# Side-chain changes in a minibinder against a Thiothrix DUF5619 protein

An aspartate lying beside a cluster of phenylalanines marks one end of the binding site on the target, a DUF5619 domain-containing protein from Thiothrix. From there the site runs across strands and flanking helices, which a 93-residue minibinder meets with its first and fourth helices. All structures and binding outcomes described here are computed, not measured.

Target sequence: MKETNPLPSEFVCKLRSEPDYSGITIIEIEQETPIQDFNAAKQLADNKAEALLESAMLLAFHDGDKGFDSPQHGDECHAGSPIPAYIDYALSHGATLKIDIDKGRFIFFYLAV

Starting binder: QLSEDEKERLKFYIQILINLIRMFIYMQGESSPKLNELIEEVKNAKSKEDLMKPMEKFLAILQERLEEDEDDENIRRIMRQARRLLYRIRYRR

Computed backbone of the complex, before any changes:
Amino acid sequence: MKETNPLPSEFVCKLRSEPDYSGITIIEIEQETPIQDFNAAKQLADNKAEALLESAMLLAFHDGDKGFDSPQHGDECHAGSPIPAYIDYALSHGATLKIDIDKGRFIFFYLAV
Amino acid sequence: QLSEDEKERLKFYIQILINLIRMFIYMQGESSPKLNELIEEVKNAKSKEDLMKPMEKFLAILQERLEEDEDDENIRRIMRQARRLLYRIRYRR
């Protein structure tokens, strides 16, 4: 018997399957006042990445304000994957650090170089 | 002549450089024919040597941008990352 089953929703799609973050440091930053915009978030993430990795290279990012991911999924789209393309790219290319600002509003993946 | 490791490293350098150029385009809010052409040149690289000219072109563009606004910390960090990548490409890391 089914009455009000939760259906797969657009929000569950981001959280339905868990990428394999083994070996990845995850930093979650949430400020009482939401960070102003993507440029401010990137500066904060870069500062954290430099402090943790000494020499960091940005691999991928998500800008939740504009609905934009980099890399774009046109280059190496993983068709059928429930994991967003920018995450798959970062993990497959050796990311060691994920910085999540304001509960997924801005996400940055870095590699130590 | 390229080993499998060298081929994978080249693909990685290509994608990182493309990501830096796209970040620059994203931060300034617009692209240009010069920047689009640069991305295509990087995509078509077959060796680390093929990356040297587009890298130098990108660094020159970044330098010109910083001369307009020396205090743009986001562009300064892109420049720093581009120089680190150049060093790794030139010296095998």

Every change is made in the binder. Each mutant is compared with the parent sequence, meaning the best design up to that point.

## Phenylalanine in place of Arg77, glutamate in place of Gln81

On the binder's fourth helix, Arg77 rests against target Asp46 and hydrogen-bonds to Asn47, while Gln81 grazes target Asp46 and Ala56 to Leu58. The pair is predicted to weaken binding greatly, and the complex cannot be modelled reliably. A nonpolar ring and a new negative charge may both be unwelcome near the target's Asp46.

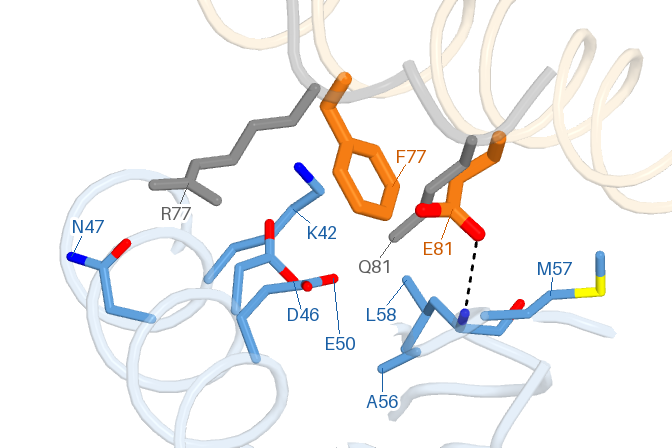
Phenylalanine at 77 and glutamate at 81 near target Asp46, Asn47 and Met57, with old side chains gray, new ones orange and target residues blue. In every panel, a dashed line is a polar contact in that particular model; the text counts only contacts that most of the models share.

## Arginines in place of Glu73 and Asn74

Both binder residues lie on the fourth helix, against target Gln43. A large predicted loss follows, with no dependable placement of the binder. The long, positive side chains may crowd this spot or repel the target's Lys42.

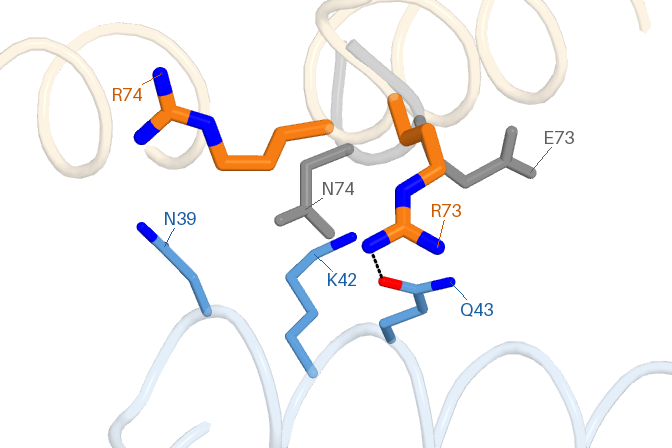
Arginines at 73 and 74 with target Asn39, Lys42 and Gln43.

## Asparagine in place of Gln81

The binder's Gln81 only brushes target Asp46 and the strand from Ala56 to Leu58. Predicted binding is essentially unchanged, so the parent sequence stays. The shorter amide settles against target Met57, apparently without any net benefit.

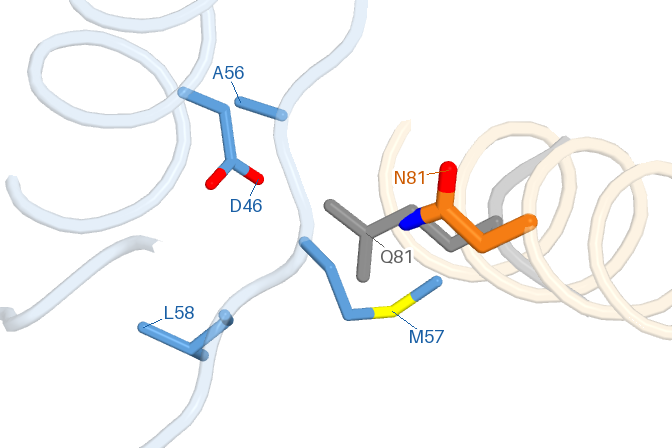
Asparagine at 81 with target Asp46, Ala56, Met57 and Leu58.

## Phenylalanine in place of Met23, valine in place of Leu85

Met23, on the binder's first helix, nestles against target Phe38, Lys42 and Phe61; Leu85, on the fourth, scarcely reaches target Met57. This mutant is predicted to weaken binding sharply, and its position on the target is uncertain. A rigid ring may not fit where flexible methionine does, although valine, which suits helices less than leucine, could also be responsible.

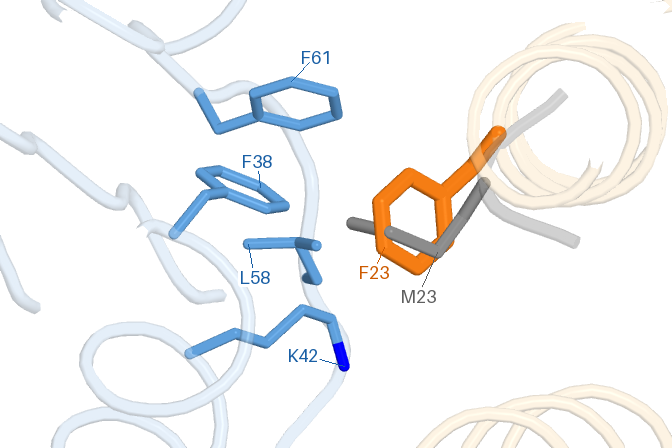
Phenylalanine at 23 among target Phe38, Lys42, Leu58 and Phe61.

## Tryptophan in place of Gln15

Gln15, on the binder's first helix, leans on target Tyr89. The change is neutral for predicted binding and is not kept. Tryptophan meets the same tyrosine, while binder Glu73 loses touch with target Gln43. The larger ring seems to be accommodated without adding much.

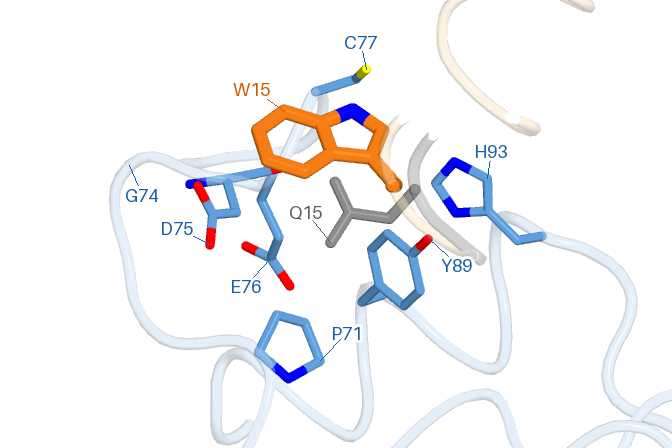
Tryptophan at 15 near target Pro71, Tyr89 and His93.

## Tyrosine in place of Asn19, tryptophan in place of Met27

On the binder's first helix, Asn19 hydrogen-bonds to the backbone of target Leu59, and Met27 covers target Phe38, Asn39 and Lys42. The result is a predicted loss. No trustworthy complex emerges, perhaps because one or both aromatic rings are too bulky to let the helix lie against the target.

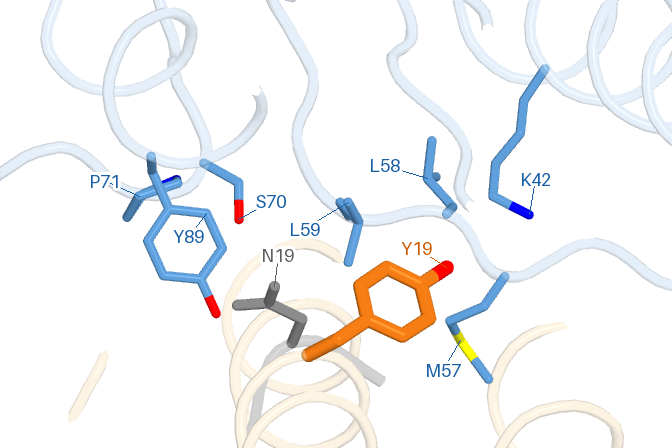
Tyrosine at 19 near target Leu59, Ser70, Pro71 and Tyr89.

## Arginine in place of Asn19, phenylalanine in place of Tyr26

Binder Asn19 bonds to the target's Leu59 backbone. Further along the same helix, Tyr26 sits among target Phe38, Phe61, Asp63, Lys66 and Phe68, hydrogen-bonding to Asp63. Together the changes are predicted to weaken binding, and the binding mode becomes unclear. Either the loss of the asparagine amide or that of the tyrosine hydroxyl could matter.

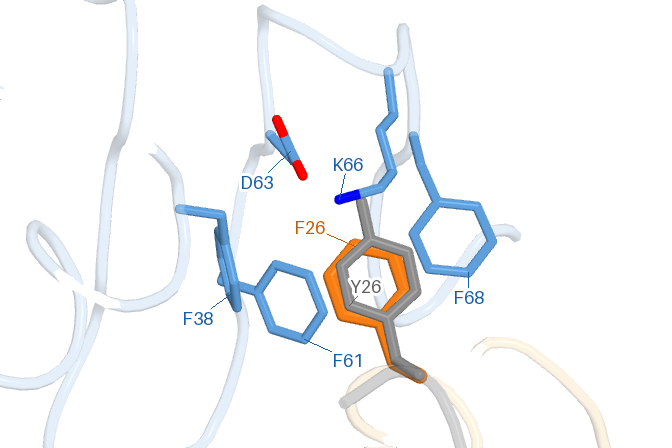
Phenylalanine at 26 with target Phe38, Phe61, Asp63, Lys66 and Phe68.

## Phenylalanine in place of Tyr26

This change removes only the hydroxyl through which binder Tyr26 bonds to target Asp63. It gives a predicted loss, again without a reliable complex. The hydrogen bond probably helps fix the ring among the target's phenylalanines, and its removal could be enough to explain the preceding mutant.

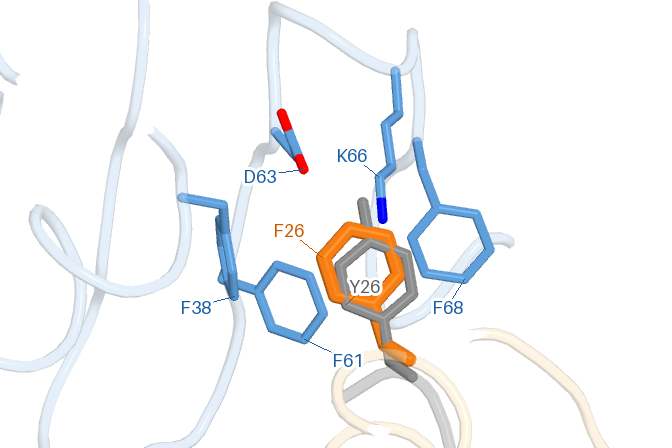
Phenylalanine at 26 beside target Asp63, Phe38, Phe61 and Phe68.

## Leucine in place of Arg22, glutamate in place of Arg77

Arg22, on the binder's first helix, has no lasting target contact, whereas Arg77 meets target Asp46 and Asn47. Predicted binding stays about level, and the parent sequence is retained. Leucine just reaches target Ser70. Glutamate lies against target Asp46 and near Glu50, both of like charge, and binder Glu73 leaves target Gln43. Arginine therefore seems dispensable at 77, unless the leucine masks a cost.

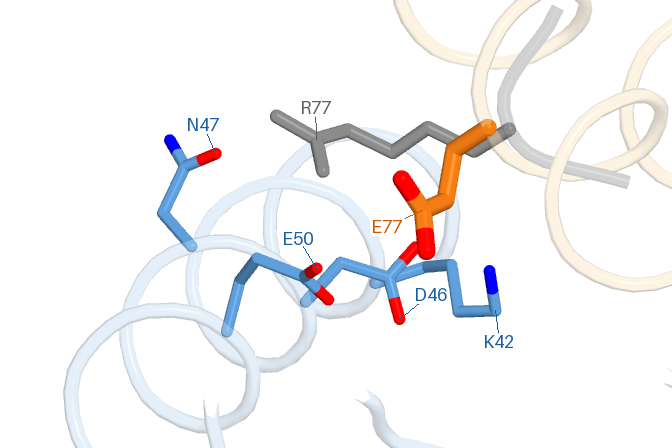
Glutamate at 77 near target Lys42, Asp46, Asn47 and Glu50.

## Glutamine in place of Asn19, arginine in place of Tyr87

Binder Asn19 bonds to the backbone of target Leu59, while Tyr87, on the fourth helix, makes no persistent target contact. The pair is predicted to strengthen binding, and this mutant becomes the parent sequence.

Glutamine keeps the Leu59 bond, adds a hydrogen bond to target Ser70 and packs against target Pro71 and Tyr89. Its extra methylene plausibly extends the amide's reach without the bulk of tyrosine or the charge of arginine. Arg87 stays clear of the target, but the two contributions are not separated.

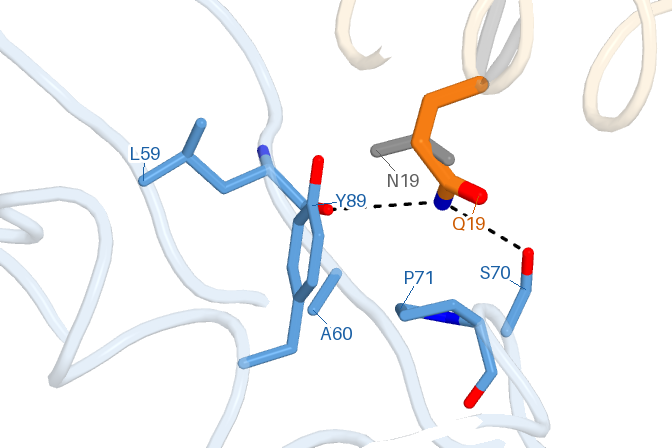
Glutamine at 19 with target Leu59, Ser70, Pro71 and Tyr89.

## Serine in place of Arg77, lysine in place of Arg84

Binder Arg77 contacts target Asp46 and Asn47. Two turns along, Arg84 forms a salt bridge with target Glu50 and hydrogen-bonds to Ser55 and the Ala56 backbone. A predicted gain results, and both changes are carried forward.

Serine hydrogen-bonds to target Asp46, and lysine preserves the Glu50 salt bridge while resting on Ser55. Binder Asn74 and Gln81 gain bonds to the backbones of target Gln43 and Leu58, respectively. Smaller side chains may let the fourth helix seat more closely, though neither change can be credited alone.

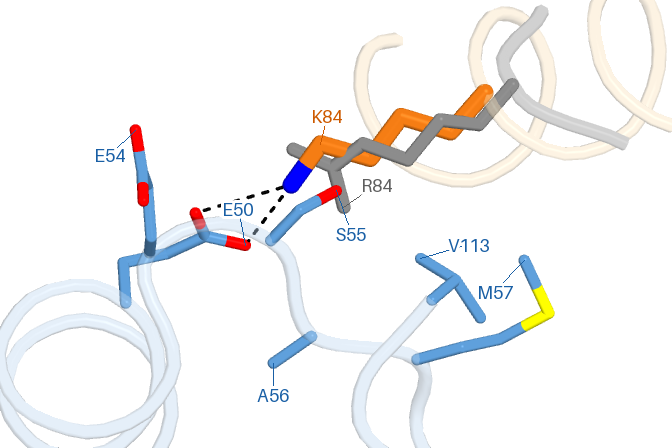
Lysine at 84 near target Glu50, Ser55, Ala56 and Val113.

## Isoleucine in place of Phe12, glutamate in place of Gln81

Phe12, on the binder's first helix, lies against target His93 and Leu111. Binder Gln81 now touches target Met57 and bonds to the Leu58 backbone. The mutant shows a predicted loss.

Isoleucine hardly reaches target Leu111. Glutamate makes a salt bridge with target Lys42 but also approaches the negative Asp46. Binder Gln15 switches its hydrogen bond from target His93 to Tyr89, and binder Glu73 and Asn74 lose contacts. Thinner packing and charge repulsion may together outweigh the salt bridge.

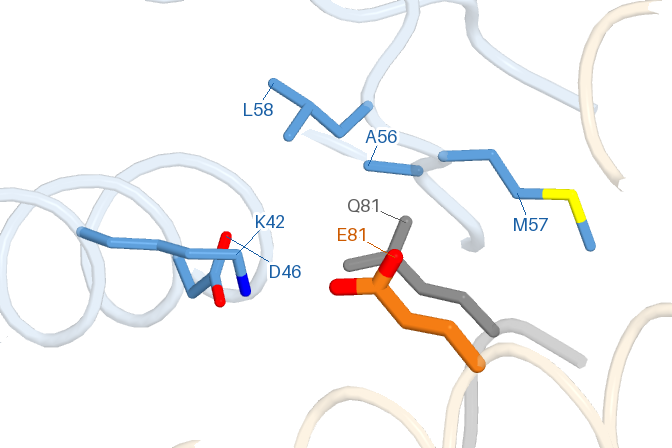
Glutamate at 81 with target Lys42, Asp46, Met57 and Leu58.

## Aspartate in place of Tyr26

Binder Tyr26 packs among target Phe38, Phe61 and Phe68 and bonds to Asp63. Aspartate is predicted to weaken binding severely, leaving no credible complex. The loss exceeds that predicted for phenylalanine in an earlier parent sequence, probably because the ring goes as well as the hydroxyl and a negative charge faces the target's Asp63.

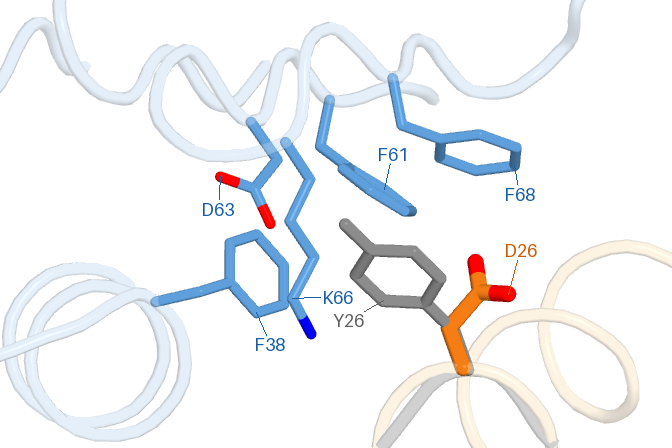
Aspartate at 26, overlaid on the parent sequence's pose, with target Phe38, Phe61, Asp63 and Phe68.

## Asparagine in place of Gln81, alongside Ser77 and Lys84

In the current parent sequence, binder Gln81 packs against target Met57 and bonds to the Leu58 backbone. Shortening it brings a large predicted gain, and the mutant becomes the parent sequence.

Asparagine retains only the Met57 contact, and the other differences appear on the first helix. The backbone of binder Gln15 bonds to target Tyr89, and binder Gln19 gains a bond to the Ser70 backbone and packing on Tyr89. Binder Phe12 leaves target Leu111, and Met23 leaves Phe38 and Lys42. The shorter residue may let the whole binder settle differently. The same change was neutral in the starting design, so its value appears to depend on the changes adopted since.

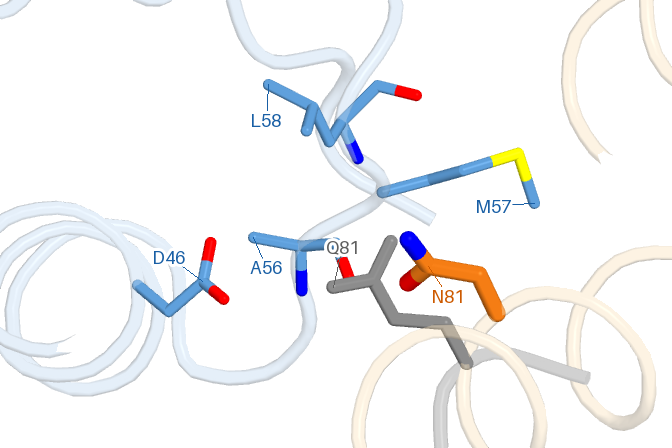
Asparagine at 81 beside target Asp46, Ala56, Met57 and Leu58.

## Glutamate in place of Gln63, alanine in place of Glu68

Both residues are on the binder's third helix, without steady contact with the target. The predicted loss is large. Neither replacement engages the target, so the contacts offer no explanation.

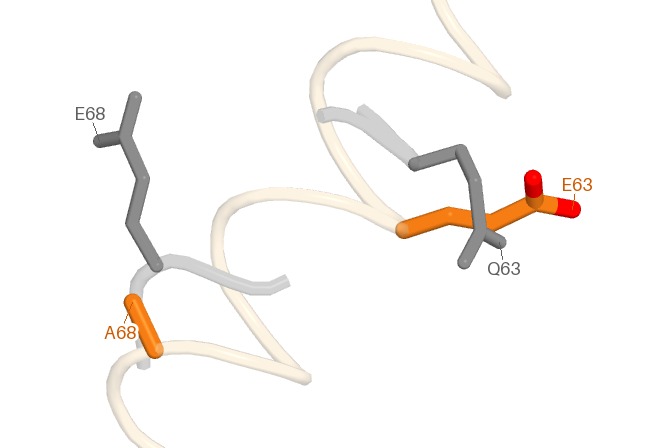
Glutamate at 63 and alanine at 68, with no target residue close enough to draw.

## Leucine in place of Arg88

Arg88, late in the binder's fourth helix, packs against Val113, the last residue of the target sequence. Leucine is predicted to weaken binding markedly. It only skims Val113, and although binder Phe12 and Met23 gain packing, Gln15 loses its bonds to target Tyr89 and His93, and Gln19 its bond to the Ser70 backbone. Arginine's length, and perhaps its charge near the chain end, may help hold the binder in register.

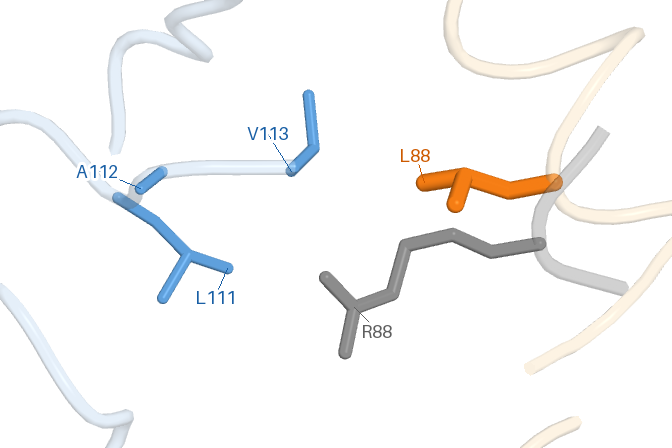
Leucine at 88 near target Leu111, Ala112 and Val113.

## Isoleucine in place of Met27

Binder Met27 lies across target Phe38 and Lys42. A large predicted loss accompanies this change. Isoleucine reaches only Phe38, and binder Met23 shifts from target Leu59 toward Lys42. The bond from the binder's Gln15 backbone to target Tyr89 disappears, as does that from Gln19 to the Ser70 backbone. A shorter, branched side chain probably cannot follow this surface as methionine does.

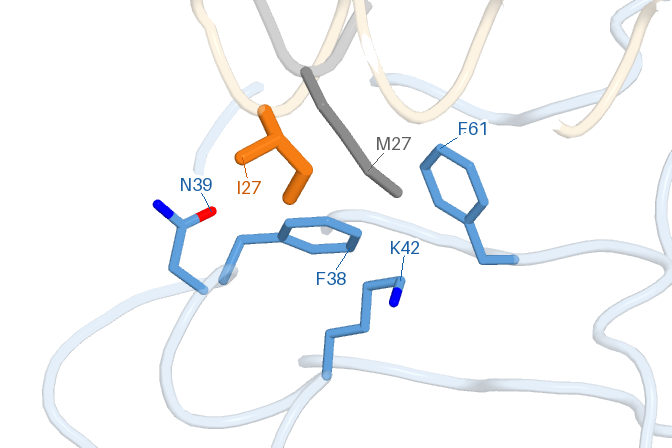
Isoleucine at 27 with target Phe38, Asn39, Lys42 and Phe61.

## Tyrosine in place of Gln15, glutamine in place of Asn74

Binder Gln15 hydrogen-bonds to target His93 and, through its backbone, to Tyr89; binder Asn74 bonds to target Asn39. The pair is predicted to weaken binding substantially.

Tyrosine merely packs against target Tyr89, while glutamine bonds to target Lys42 and the Asn39 backbone. Binder Ile16 and Met23 gain packing, but Gln19 loses target Pro71, Tyr89 and the Ser70 backbone. Tryptophan at 15 was tolerated in the starting design, so a ring may be costly only once this polar network exists, or the change at 74 may be responsible.

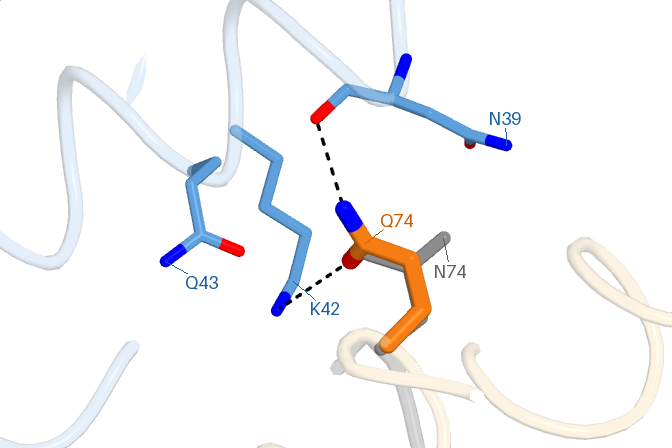
Glutamine at 74 with target Asn39, Lys42 and Gln43.

## The best design and what the target favors

The best design carries Gln19, Ser77, Asn81, Lys84 and Arg87. It has a confidently modelled interface and a large predicted gain in binding over the starting binder.

Final binder: QLSEDEKERLKFYIQILIQLIRMFIYMQGESSPKLNELIEEVKNAKSKEDLMKPMEKFLAILQERLEEDEDDENIRSIMRNARKLLRRIRYRR

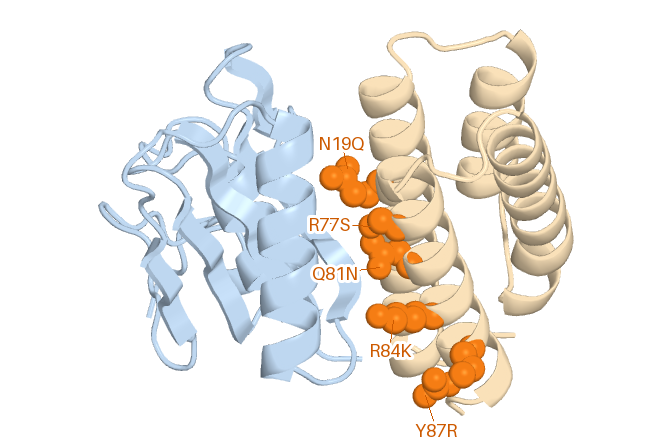
The final complex, with the target pale blue, the binder pale orange and side chains that differ from the start as orange spheres.

On the binder's first helix, the predictions favor tyrosine at 26, with its ring among the target's phenylalanines and its hydroxyl on Asp63. Flexible methionines suit positions 23 and 27, covering target Leu58, Leu59, Phe61, Phe38 and Lys42 between them. Glutamines at 15 and 19 supply hydrogen bonds to target Leu59, Ser70, Tyr89 and His93, while binder Phe12 and Ile16 pack against His93.

On the fourth helix, they favor small, neutral polar residues at 74, 77 and 81, facing target Asn39, Lys42, Asp46 and Met57. A positive residue at 84 pairs with target Glu50, and arginine at 88 reaches target Val113.

The predictions argue against phenylalanine or aspartate at binder position 26, isoleucine at 27 and leucine at 88. Less certainly, because they were tested only in pairs, they disfavor large rings at 19, 23 and 27, arginines at 73 and 74, and glutamate at 81.